Side-chain substitutions at the interface of a nanobody and a bacterial cupin protein

The target was a bacterial cupin type-2 domain-containing protein, represented by this sequence: MQFSCQEVNHCMIHFNDSERPFKEGDCGPKYLGSDSHSEWGVLVLKPGQGSRLYGRHFHKVVAETFYILEGSVHFWIEGKEFEGRVGDIVTVEPHEKHWLENRGDGDFRAVFIKVPFDPTDRHPF

The starting binder was a nanobody of 114 residues: DVQLQESGGGLVQAGGSLRLSCAASGSISSFFNIGWWRQAPGKEREFVARIISGGRIILADSVKGRFTISIDSAENTLALQMNRLKPEDTAVYYCFAMDGGYYWGQGTQVTVSS

Predicted complex (target, then binder):
Amino acid sequence: MQFSCQEVNHCMIHFNDSERPFKEGDCGPKYLGSDSHSEWGVLVLKPGQGSRLYGRHFHKVVAETFYILEGSVHFWIEGKEFEGRVGDIVTVEPHEKHWLENRGDGDFRAVFIKVPFDPTDRHPF
Amino acid sequence: DVQLQESGGGLVQAGGSLRLSCAASGSISSFFNIGWWRQAPGKEREFVARIISGGRIILADSVKGRFTISIDSAENTLALQMNRLKPEDTAVYYCFAMDGGYYWGQGTQVTVSS
Repeated sequence: MQFSCQEVNHCMIHFNDSERPFKEGDCGPKYLGSDSHSEWGVLVLKPGQGSRLYGRHFHKVVAETFYILEGSVHFWIEGKEFEGRVGDIVTVEPHEKHWLENRGDGDFRAVFIKVPFDPTDRHPF
Repeated sequence: DVQLQESGGGLVQAGGSLRLSCAASGSISSFFNIGWWRQAPGKEREFVARIISGGRIILADSVKGRFTISIDSAENTLALQMNRLKPEDTAVYYCFAMDGGYYWGQGTQVTVSS
């Protein structure tokens, strides 16, 4: 990706997410964009992966929405449990404790969208 | 892995100026979200200034007209020019970048005395 426009002019951005790194390794969250109000990316979990053991958290002000593109995932949100499938939209509101786990046989992939943008708003439990 | 290192902090009297720099291990112009946050004693880390997708600049209201953010491509650094500093600007200033993950520098102390 190239930032060649230095004026207040709008510059379209185009890239494939495969060109950008995951936060860690080759799975998990991959943050792909941000504006003044939000940020977004993709979440990829391989079979057996998730945040049940080492990634349980909540946000104080951020709402996080998942749009499921591939596979399935087990959600735990404030004690409620259910399976997310392709086409499902799940919004986790501020203060809702949550974790996810891919209990299926294939990869899970979803878009995630966080509003507002606050990179410090992640609180483990 | 992206590594960020701030420099340029120090002690300055109110009304003075400082210029902070952030060096990055990769090409700084390739990030779509890079900027500055600060944390005063006893407070949460707060947004100061960012350059985001398409080169657009976003400043916190409290620093508009006083602070300027820019990229120096030749030196591969992000800069924060801080003018007309106030005691309220006293904080540790952190460089932040986003490309796949979040990356934070170690911080540089800015102290503004009256």

Residues are numbered sequentially along each chain, not by an antibody scheme. The site centred on the target strand from Pro29 to Asp35, together with the segment from Asn9 to Phe15, a loop bearing Arg20, Pro21 and Lys23, and another running from Phe117 to Thr120. The nanobody met it with all three binding loops (CDR1, CDR2 and CDR3) and part of its framework. All structures and binding effects described here were computed, not measured. Each trial substituted binder residues in the best design so far.

Trial 1. The variant with glycine 100 changed to proline and tyrosine 102 to alanine lost much of its predicted affinity. In CDR3, Gly100 had made a backbone-to-backbone hydrogen bond with target Tyr31, while Tyr102 lay against target Tyr31, Glu39 and Pro119 and hydrogen-bonded to Glu39. Proline lacks an amide hydrogen and alanine lacks the ring, so either could have been responsible. No reliable complex was obtained, and both were discarded.

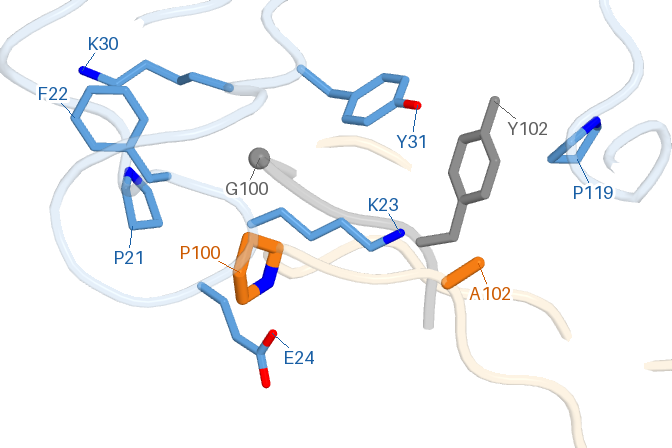
Glycine 100 to proline and tyrosine 102 to alanine, with old side chains gray, new ones orange, and target residues, including Tyr31 and Pro119, blue. In every panel, a dashed line is a polar contact in that particular model; the description keeps to bonds found in a majority of the models.

Trial 2. The binder was changed from glycine 55 to tyrosine, and predicted binding was enhanced. This CDR2 glycine had only grazed target Phe3, and the tyrosine made similarly faint contact with target His10 and Cys11. Elsewhere, binder Phe32 reached target Arg20 and the backbone of binder Tyr102 bonded to target Lys23, although binder Phe96 left target Pro119. The benefit may therefore have been partly indirect. Tyr55 was kept.

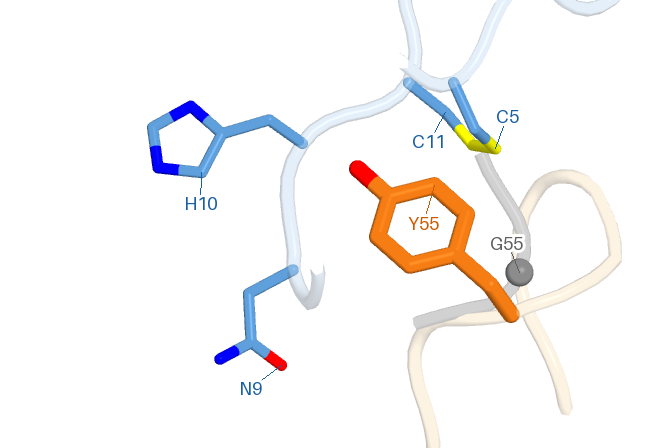
Glycine 55 to tyrosine, with target Asn9, His10 and Cys11.

Trial 3. For serine 53 to glutamate, computed affinity was far lower than that of the best design so far. Ser53, in CDR2, had rested against target Phe3, whereas the variant could not be placed with confidence. A charge was probably costly beside this nonpolar surface, and the serine stayed.

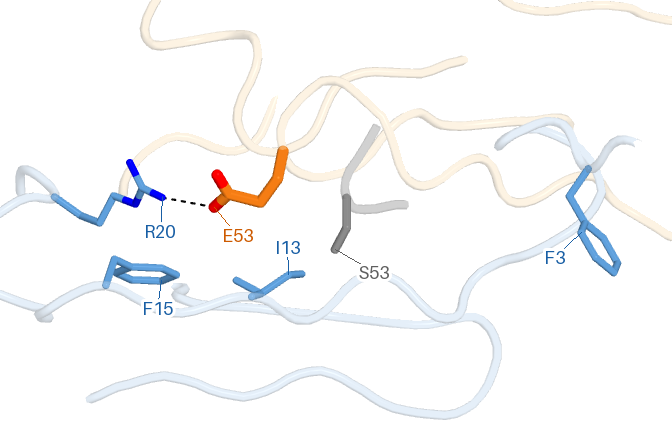
Serine 53 to glutamate, with target Phe3, Ile13 and Phe15.

Trial 4. Substituting aspartate 99 to isoleucine weakened the modelled interaction. In CDR3, Asp99 had formed a salt bridge with target Arg20 and touched target Pro21. Isoleucine contacted both but could not pair with the arginine's charge, which plausibly explains the loss. Binder Phe32 also shifted from target Phe15 and Arg20 to Ile13 and Gly33. Asp99 was retained.

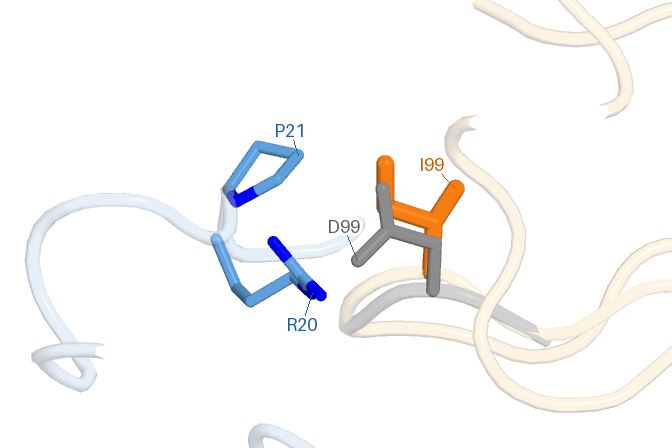
Aspartate 99 to isoleucine, with target Arg20 and Pro21.

Trial 5. Relative to the best design so far, serine 53 to tryptophan gave a better predicted binder. In place of the serine's contact with target Phe3, the indole covered target Ile13, Phe15 and Gly33, suggesting that a broad ring suited this hydrophobic patch. Binder Phe32 moved onto target Tyr31 and Gly33, and binder Met98 onto target Phe117. Trp53 was carried forward.

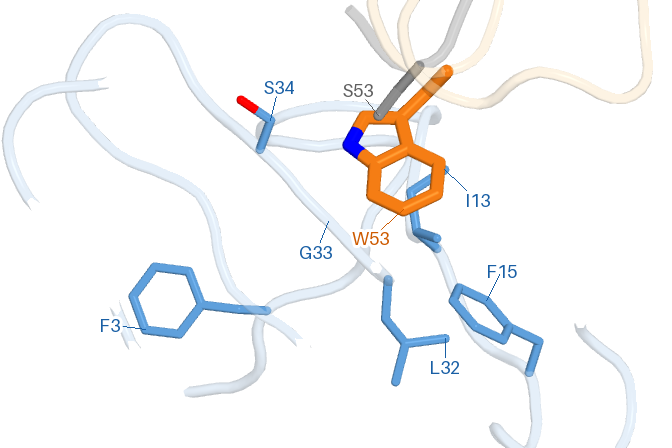
Serine 53 to tryptophan, with target Ile13, Phe15 and Gly33.

Trial 6. Asparagine 33 to aspartate, placed in the best design so far, left predicted binding about where it was. The CDR1 asparagine had only brushed target Ser34 and Phe117. Aspartate hydrogen-bonded to that serine, but binder Trp37 lost contact with target Asp118. The cost of desolvating a charge may have offset the new bond, and the substitution was not adopted.

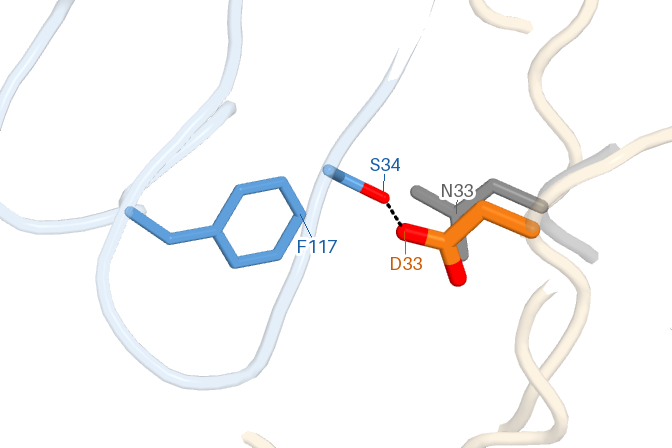
Asparagine 33 to aspartate, with target Ser34 and Phe117.

Trial 7. The glycine 100 to leucine variant suffered a large loss of computed affinity. Leucine reached target Pro21, Phe22 and Lys23, but the backbone hydrogen bond to target Tyr31 disappeared, and binder Asp99 parted from target Pro21. Accommodating a side chain apparently disrupted a backbone pairing worth more than the added contact. Gly100 remained.

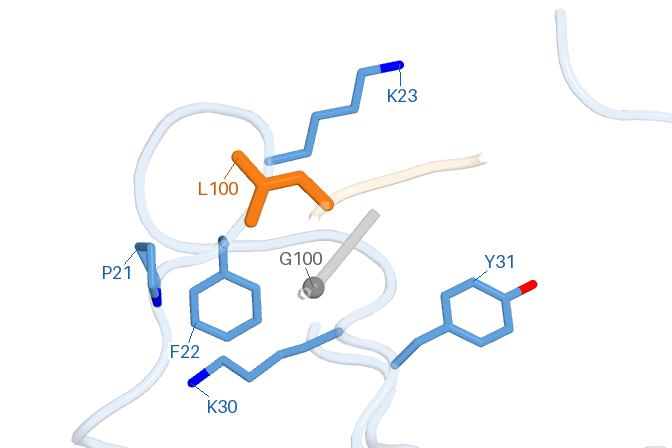
Glycine 100 to leucine, with target Pro21, Phe22, Lys23 and Tyr31.

Trial 8. The binder received two substitutions, arginine 50 to lysine and glycine 101 to glutamine, and severe impairment was predicted. Arg50, in CDR2, had hydrogen-bonded to target Ser34 and the backbone of Asp35 while lying against Phe117. Gly101, in CDR3, had scarcely touched target Lys23 and Tyr31. Lysine may have been unable to replace the branched guanidinium, or glutamine may have crowded the loop. The pair gave no dependable structure and was dropped.

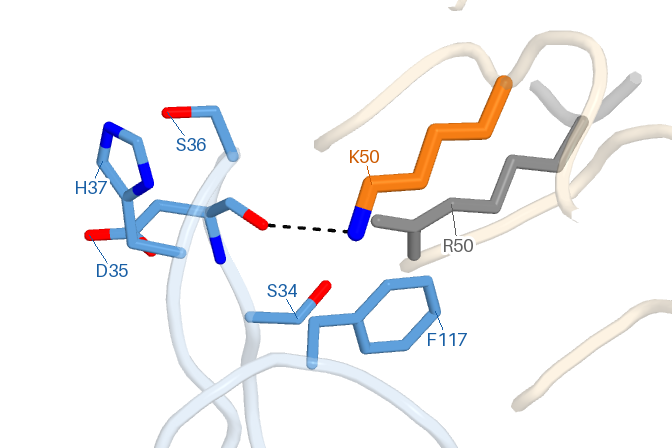
Arginine 50 to lysine, with target Ser34, Asp35 and Phe117.

Trial 9. With methionine 98 to isoleucine, predicted affinity was higher than in the best design so far. Both side chains sat against target Tyr31 and Phe117, so the less flexible isoleucine may simply have seated CDR3 better. Binder Asn33 and Trp53 gained hydrogen bonds to target Ser34, while binder Arg50 lost its own, and binder Tyr102 settled against target Glu39. Ile98 was kept.

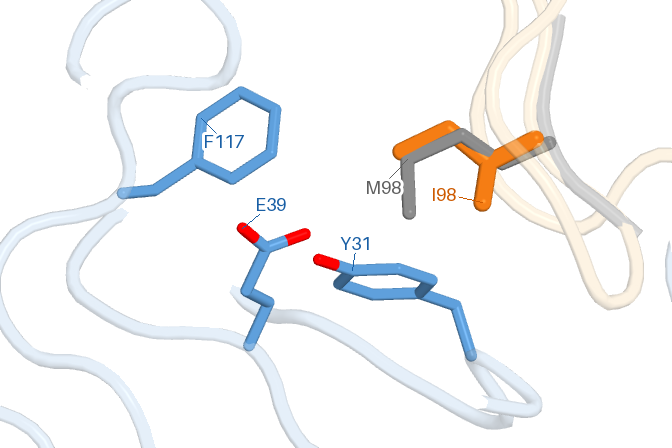
Methionine 98 to isoleucine, with target Tyr31, Glu39 and Phe117.

Trial 10. Returning tyrosine 55 to glycine greatly weakened the modelled interaction. By this stage the tyrosine lay against target Asn9 and His10 and hydrogen-bonded to the Asn9 backbone. Glycine held no lasting contact, which suggested that the tyrosine now contributed directly. Tyr55 stayed.

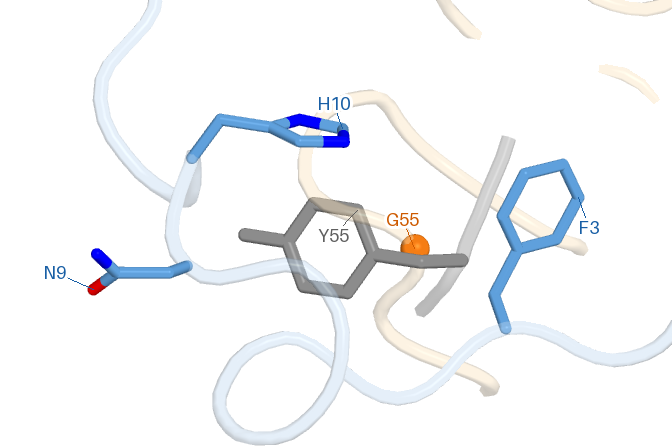
Tyrosine 55 to glycine, with target Phe3, Asn9 and His10.

Trial 11. Compared with the best design so far, phenylalanine 96 to tryptophan together with glycine 101 to glutamine gave a much poorer predicted binder. Phe96, in CDR3, had rested on target Pro119, and Gly101 lay just within reach of target Lys23 and Tyr31. Both substitutions added bulk, but no trustworthy pose emerged to show a clash. Gln101 also featured in trial 8, making it suspect without isolating it. Neither was kept.

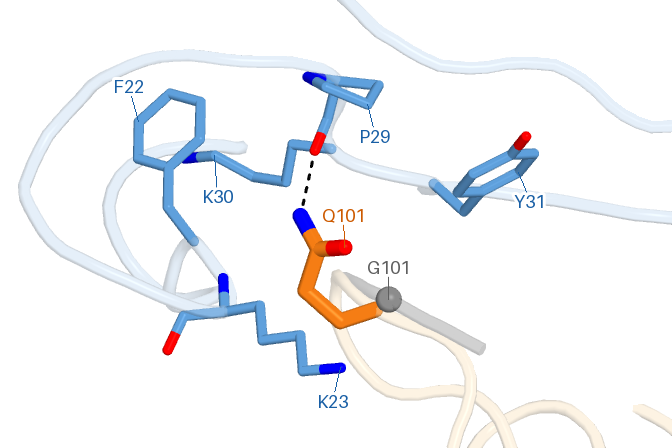
Glycine 101 to glutamine, with target Lys23, Lys30 and Tyr31.

Trial 12. Phenylalanine 32 to tyrosine shifted predicted binding sharply for the worse. The CDR1 ring kept its contacts with target Tyr31, Leu32 and Gly33, adding Ser34 and a hydrogen bond to the Gly33 backbone. However, binder Tyr102 and Tyr103 both lost hold of target Lys23. Fitting the hydroxyl may have displaced CDR3, although the local contacts did not explain so large a loss. Phe32 was retained.

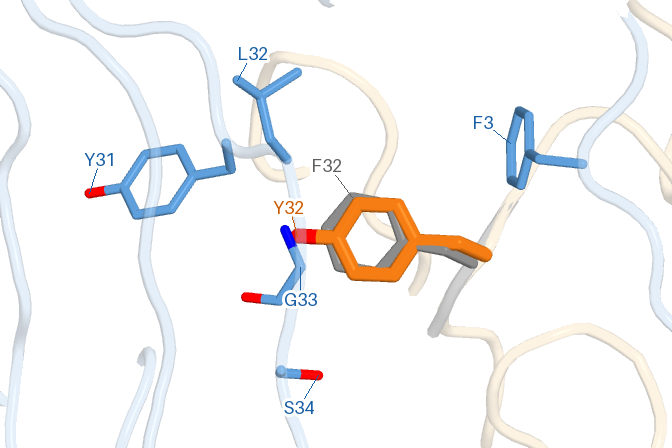
Phenylalanine 32 to tyrosine, with target Tyr31, Leu32, Gly33 and Ser34.

Trial 13. The tyrosine 103 to glutamate variant lost predicted affinity. This CDR3 tyrosine had lain against target Lys23, and glutamate formed a salt bridge with the same lysine. Water competes strongly for charged groups, so the ion pair was probably worth less than the ring's packing. Tyr103 remained.

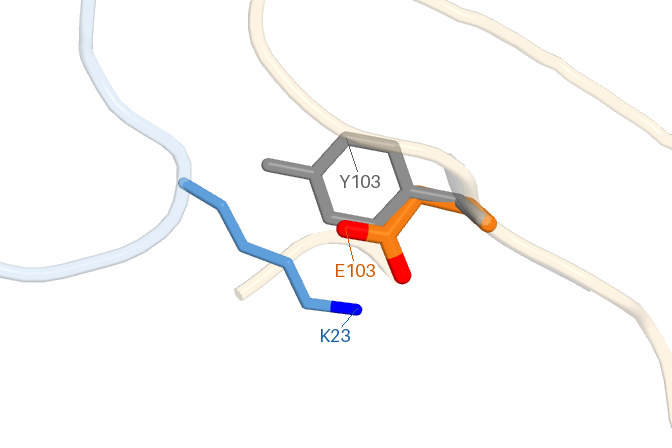
Tyrosine 103 to glutamate, with target Lys23.

Trial 14. The binder was changed from glycine 100 to isoleucine, and computed binding was greatly impaired. The variant could not be positioned reliably. As with leucine, the likely difficulty was fitting a side chain where the backbone paired with target Tyr31. The glycine was left in place.

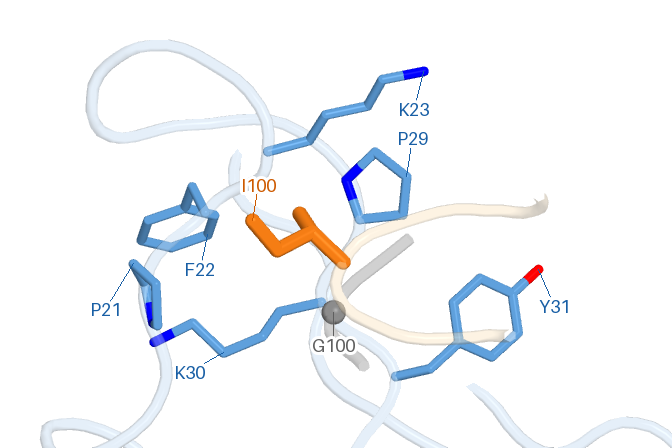
Glycine 100 to isoleucine, with target Pro21, Lys23 and Tyr31.

Trial 15. For asparagine 33 to aspartate combined with arginine 56 to asparagine, predicted affinity exceeded that of the best design so far. Position 33 kept its hydrogen bond to target Ser34, while position 56, in CDR2, gave up a marginal contact with target Asp35. Binder Arg50 and Ile52 regained their contacts with target Ser34 as binder Trp53 lost its bond there. Asp33 alone had been neutral in an earlier background and Asn56 was never tested alone, so neither could be credited separately. Both were carried forward.

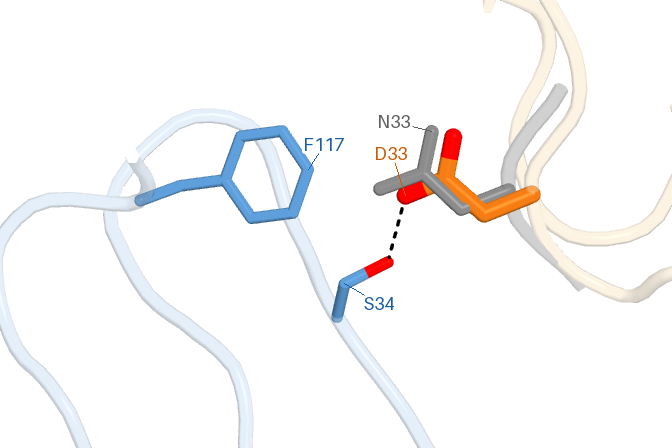
Asparagine 33 to aspartate, with target Ser34 and Phe117.

Trial 16. Substituting arginine 50 to leucine severely weakened the predicted interaction. Arginine had combined packing against target Phe117 with hydrogen bonds to target Ser34 and the Asp35 backbone. A leucine side chain can make neither bond, which may be why no convincing complex was found. Arg50 stayed.

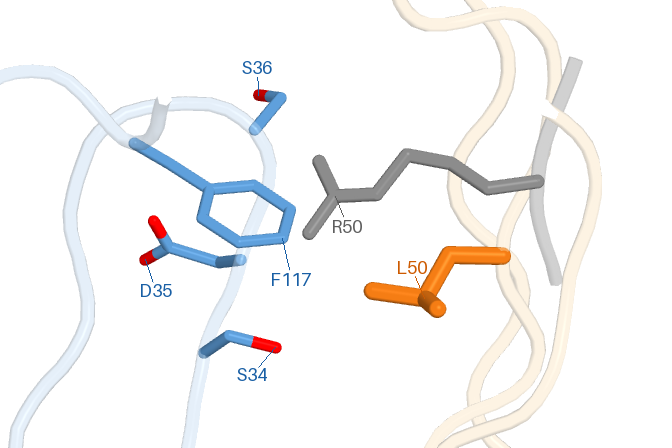
Arginine 50 to leucine, with target Ser34, Asp35 and Phe117.

Trial 17. Relative to the best design so far, tyrosine 103 to threonine produced a poorer predicted binder. Threonine hydrogen-bonded to target Lys23 instead of lying along it, and binder Asp99 lost contact with target Pro21. As with glutamate, a polar interaction seemed an inadequate replacement for the ring, and Tyr103 was retained.

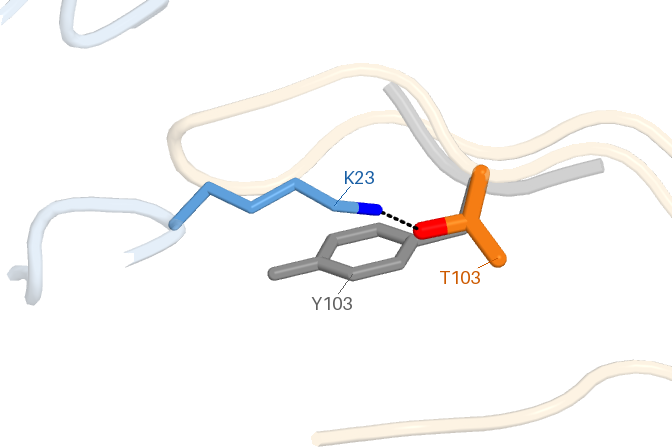
Tyrosine 103 to threonine, with target Lys23.

Trial 18. Aspartate 33 to asparagine and tryptophan 53 to serine, introduced together, shifted modelled binding very unfavorably. Asn33 preserved the hydrogen bond to target Ser34, but Ser53 only skimmed target Ile13 and no longer reached Phe15. Binder Ile52 also left target Ser34. Loss of the indole was the likelier cause, given trial 5, though this pair did not isolate it. Both reversions were rejected.

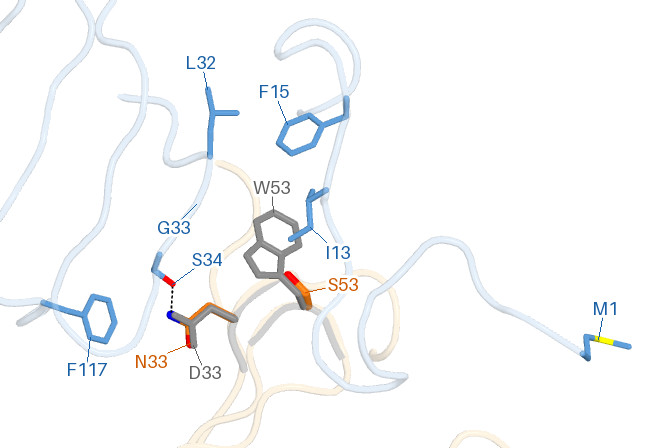
Tryptophan 53 to serine and aspartate 33 to asparagine, with target Ile13, Phe15 and Ser34.

Trial 19. The tryptophan 53 to isoleucine variant lost a great deal of predicted affinity. Isoleucine touched target Ile13 but not Phe15. Binder Phe32 left target Tyr31 and binder Ile52 left target Ser34 and Asp35, although binder Trp104 gained target Pro119. Hydrophobicity without the indole's reach appeared insufficient, and Trp53 was kept.

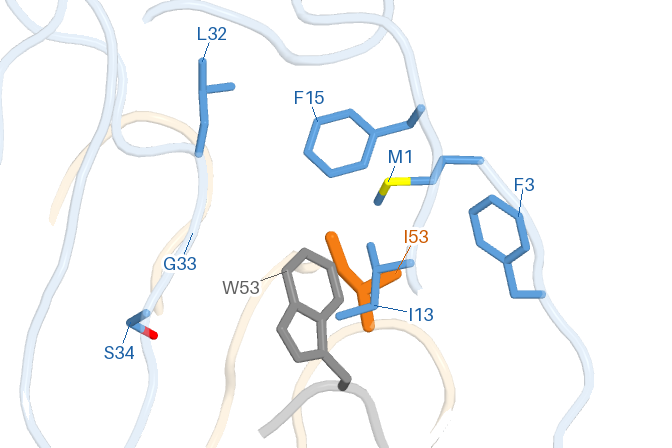
Tryptophan 53 to isoleucine, with target Ile13, Phe15 and Gly33.

The best design overall came from trial 15 and was predicted to bind far better than the starting nanobody. It carried asparagine 33 to aspartate, serine 53 to tryptophan, glycine 55 to tyrosine, arginine 56 to asparagine and methionine 98 to isoleucine.

Its sequence was: DVQLQESGGGLVQAGGSLRLSCAASGSISSFFDIGWWRQAPGKEREFVARIIWGYNIILADSVKGRFTISIDSAENTLALQMNRLKPEDTAVYYCFAIDGGYYWGQGTQVTVSS

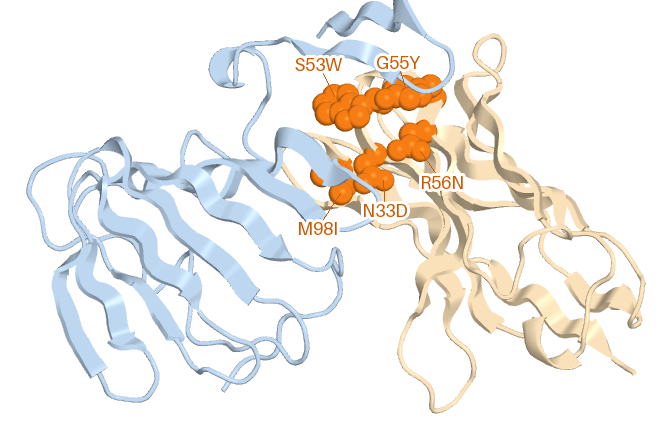
The final complex, with the target pale blue, the binder pale orange and the side chains that differ from the start as orange spheres.

Along the target's central strand, the predictions favored a close fit: binder Gly100 pairing with the backbone of target Tyr31, a branched Ile98 against target Tyr31 and Phe117, and Phe32 over target residues 31 to 34. The favored polar contacts joined binder Arg50 to target Ser34 and Asp35, binder Asp99 to target Arg20, and binder Asp33, adopted together with Asn56, to target Ser34. Around these, the models preferred large aromatic residues, with binder Trp53 spanning target Ile13 and Phe15, Tyr55 reaching target Asn9 and Cys11, and Tyr103 lying on target Lys23. Binder Phe96 and Tyr102 also covered target Pro119, although neither was varied alone.

The predictions disfavored a bulky side chain at binder position 100, smaller or charged residues at 53, glycine at 55, a ring hydroxyl at 32, and aliphatic replacements for the charges at 50 and 99. Glutamine at 101 fared badly in both combinations tried. At positions 32 and 103, a new hydrogen bond or salt bridge accompanied weaker predicted binding, so the models favored preserving the existing packing over adding a polar contact.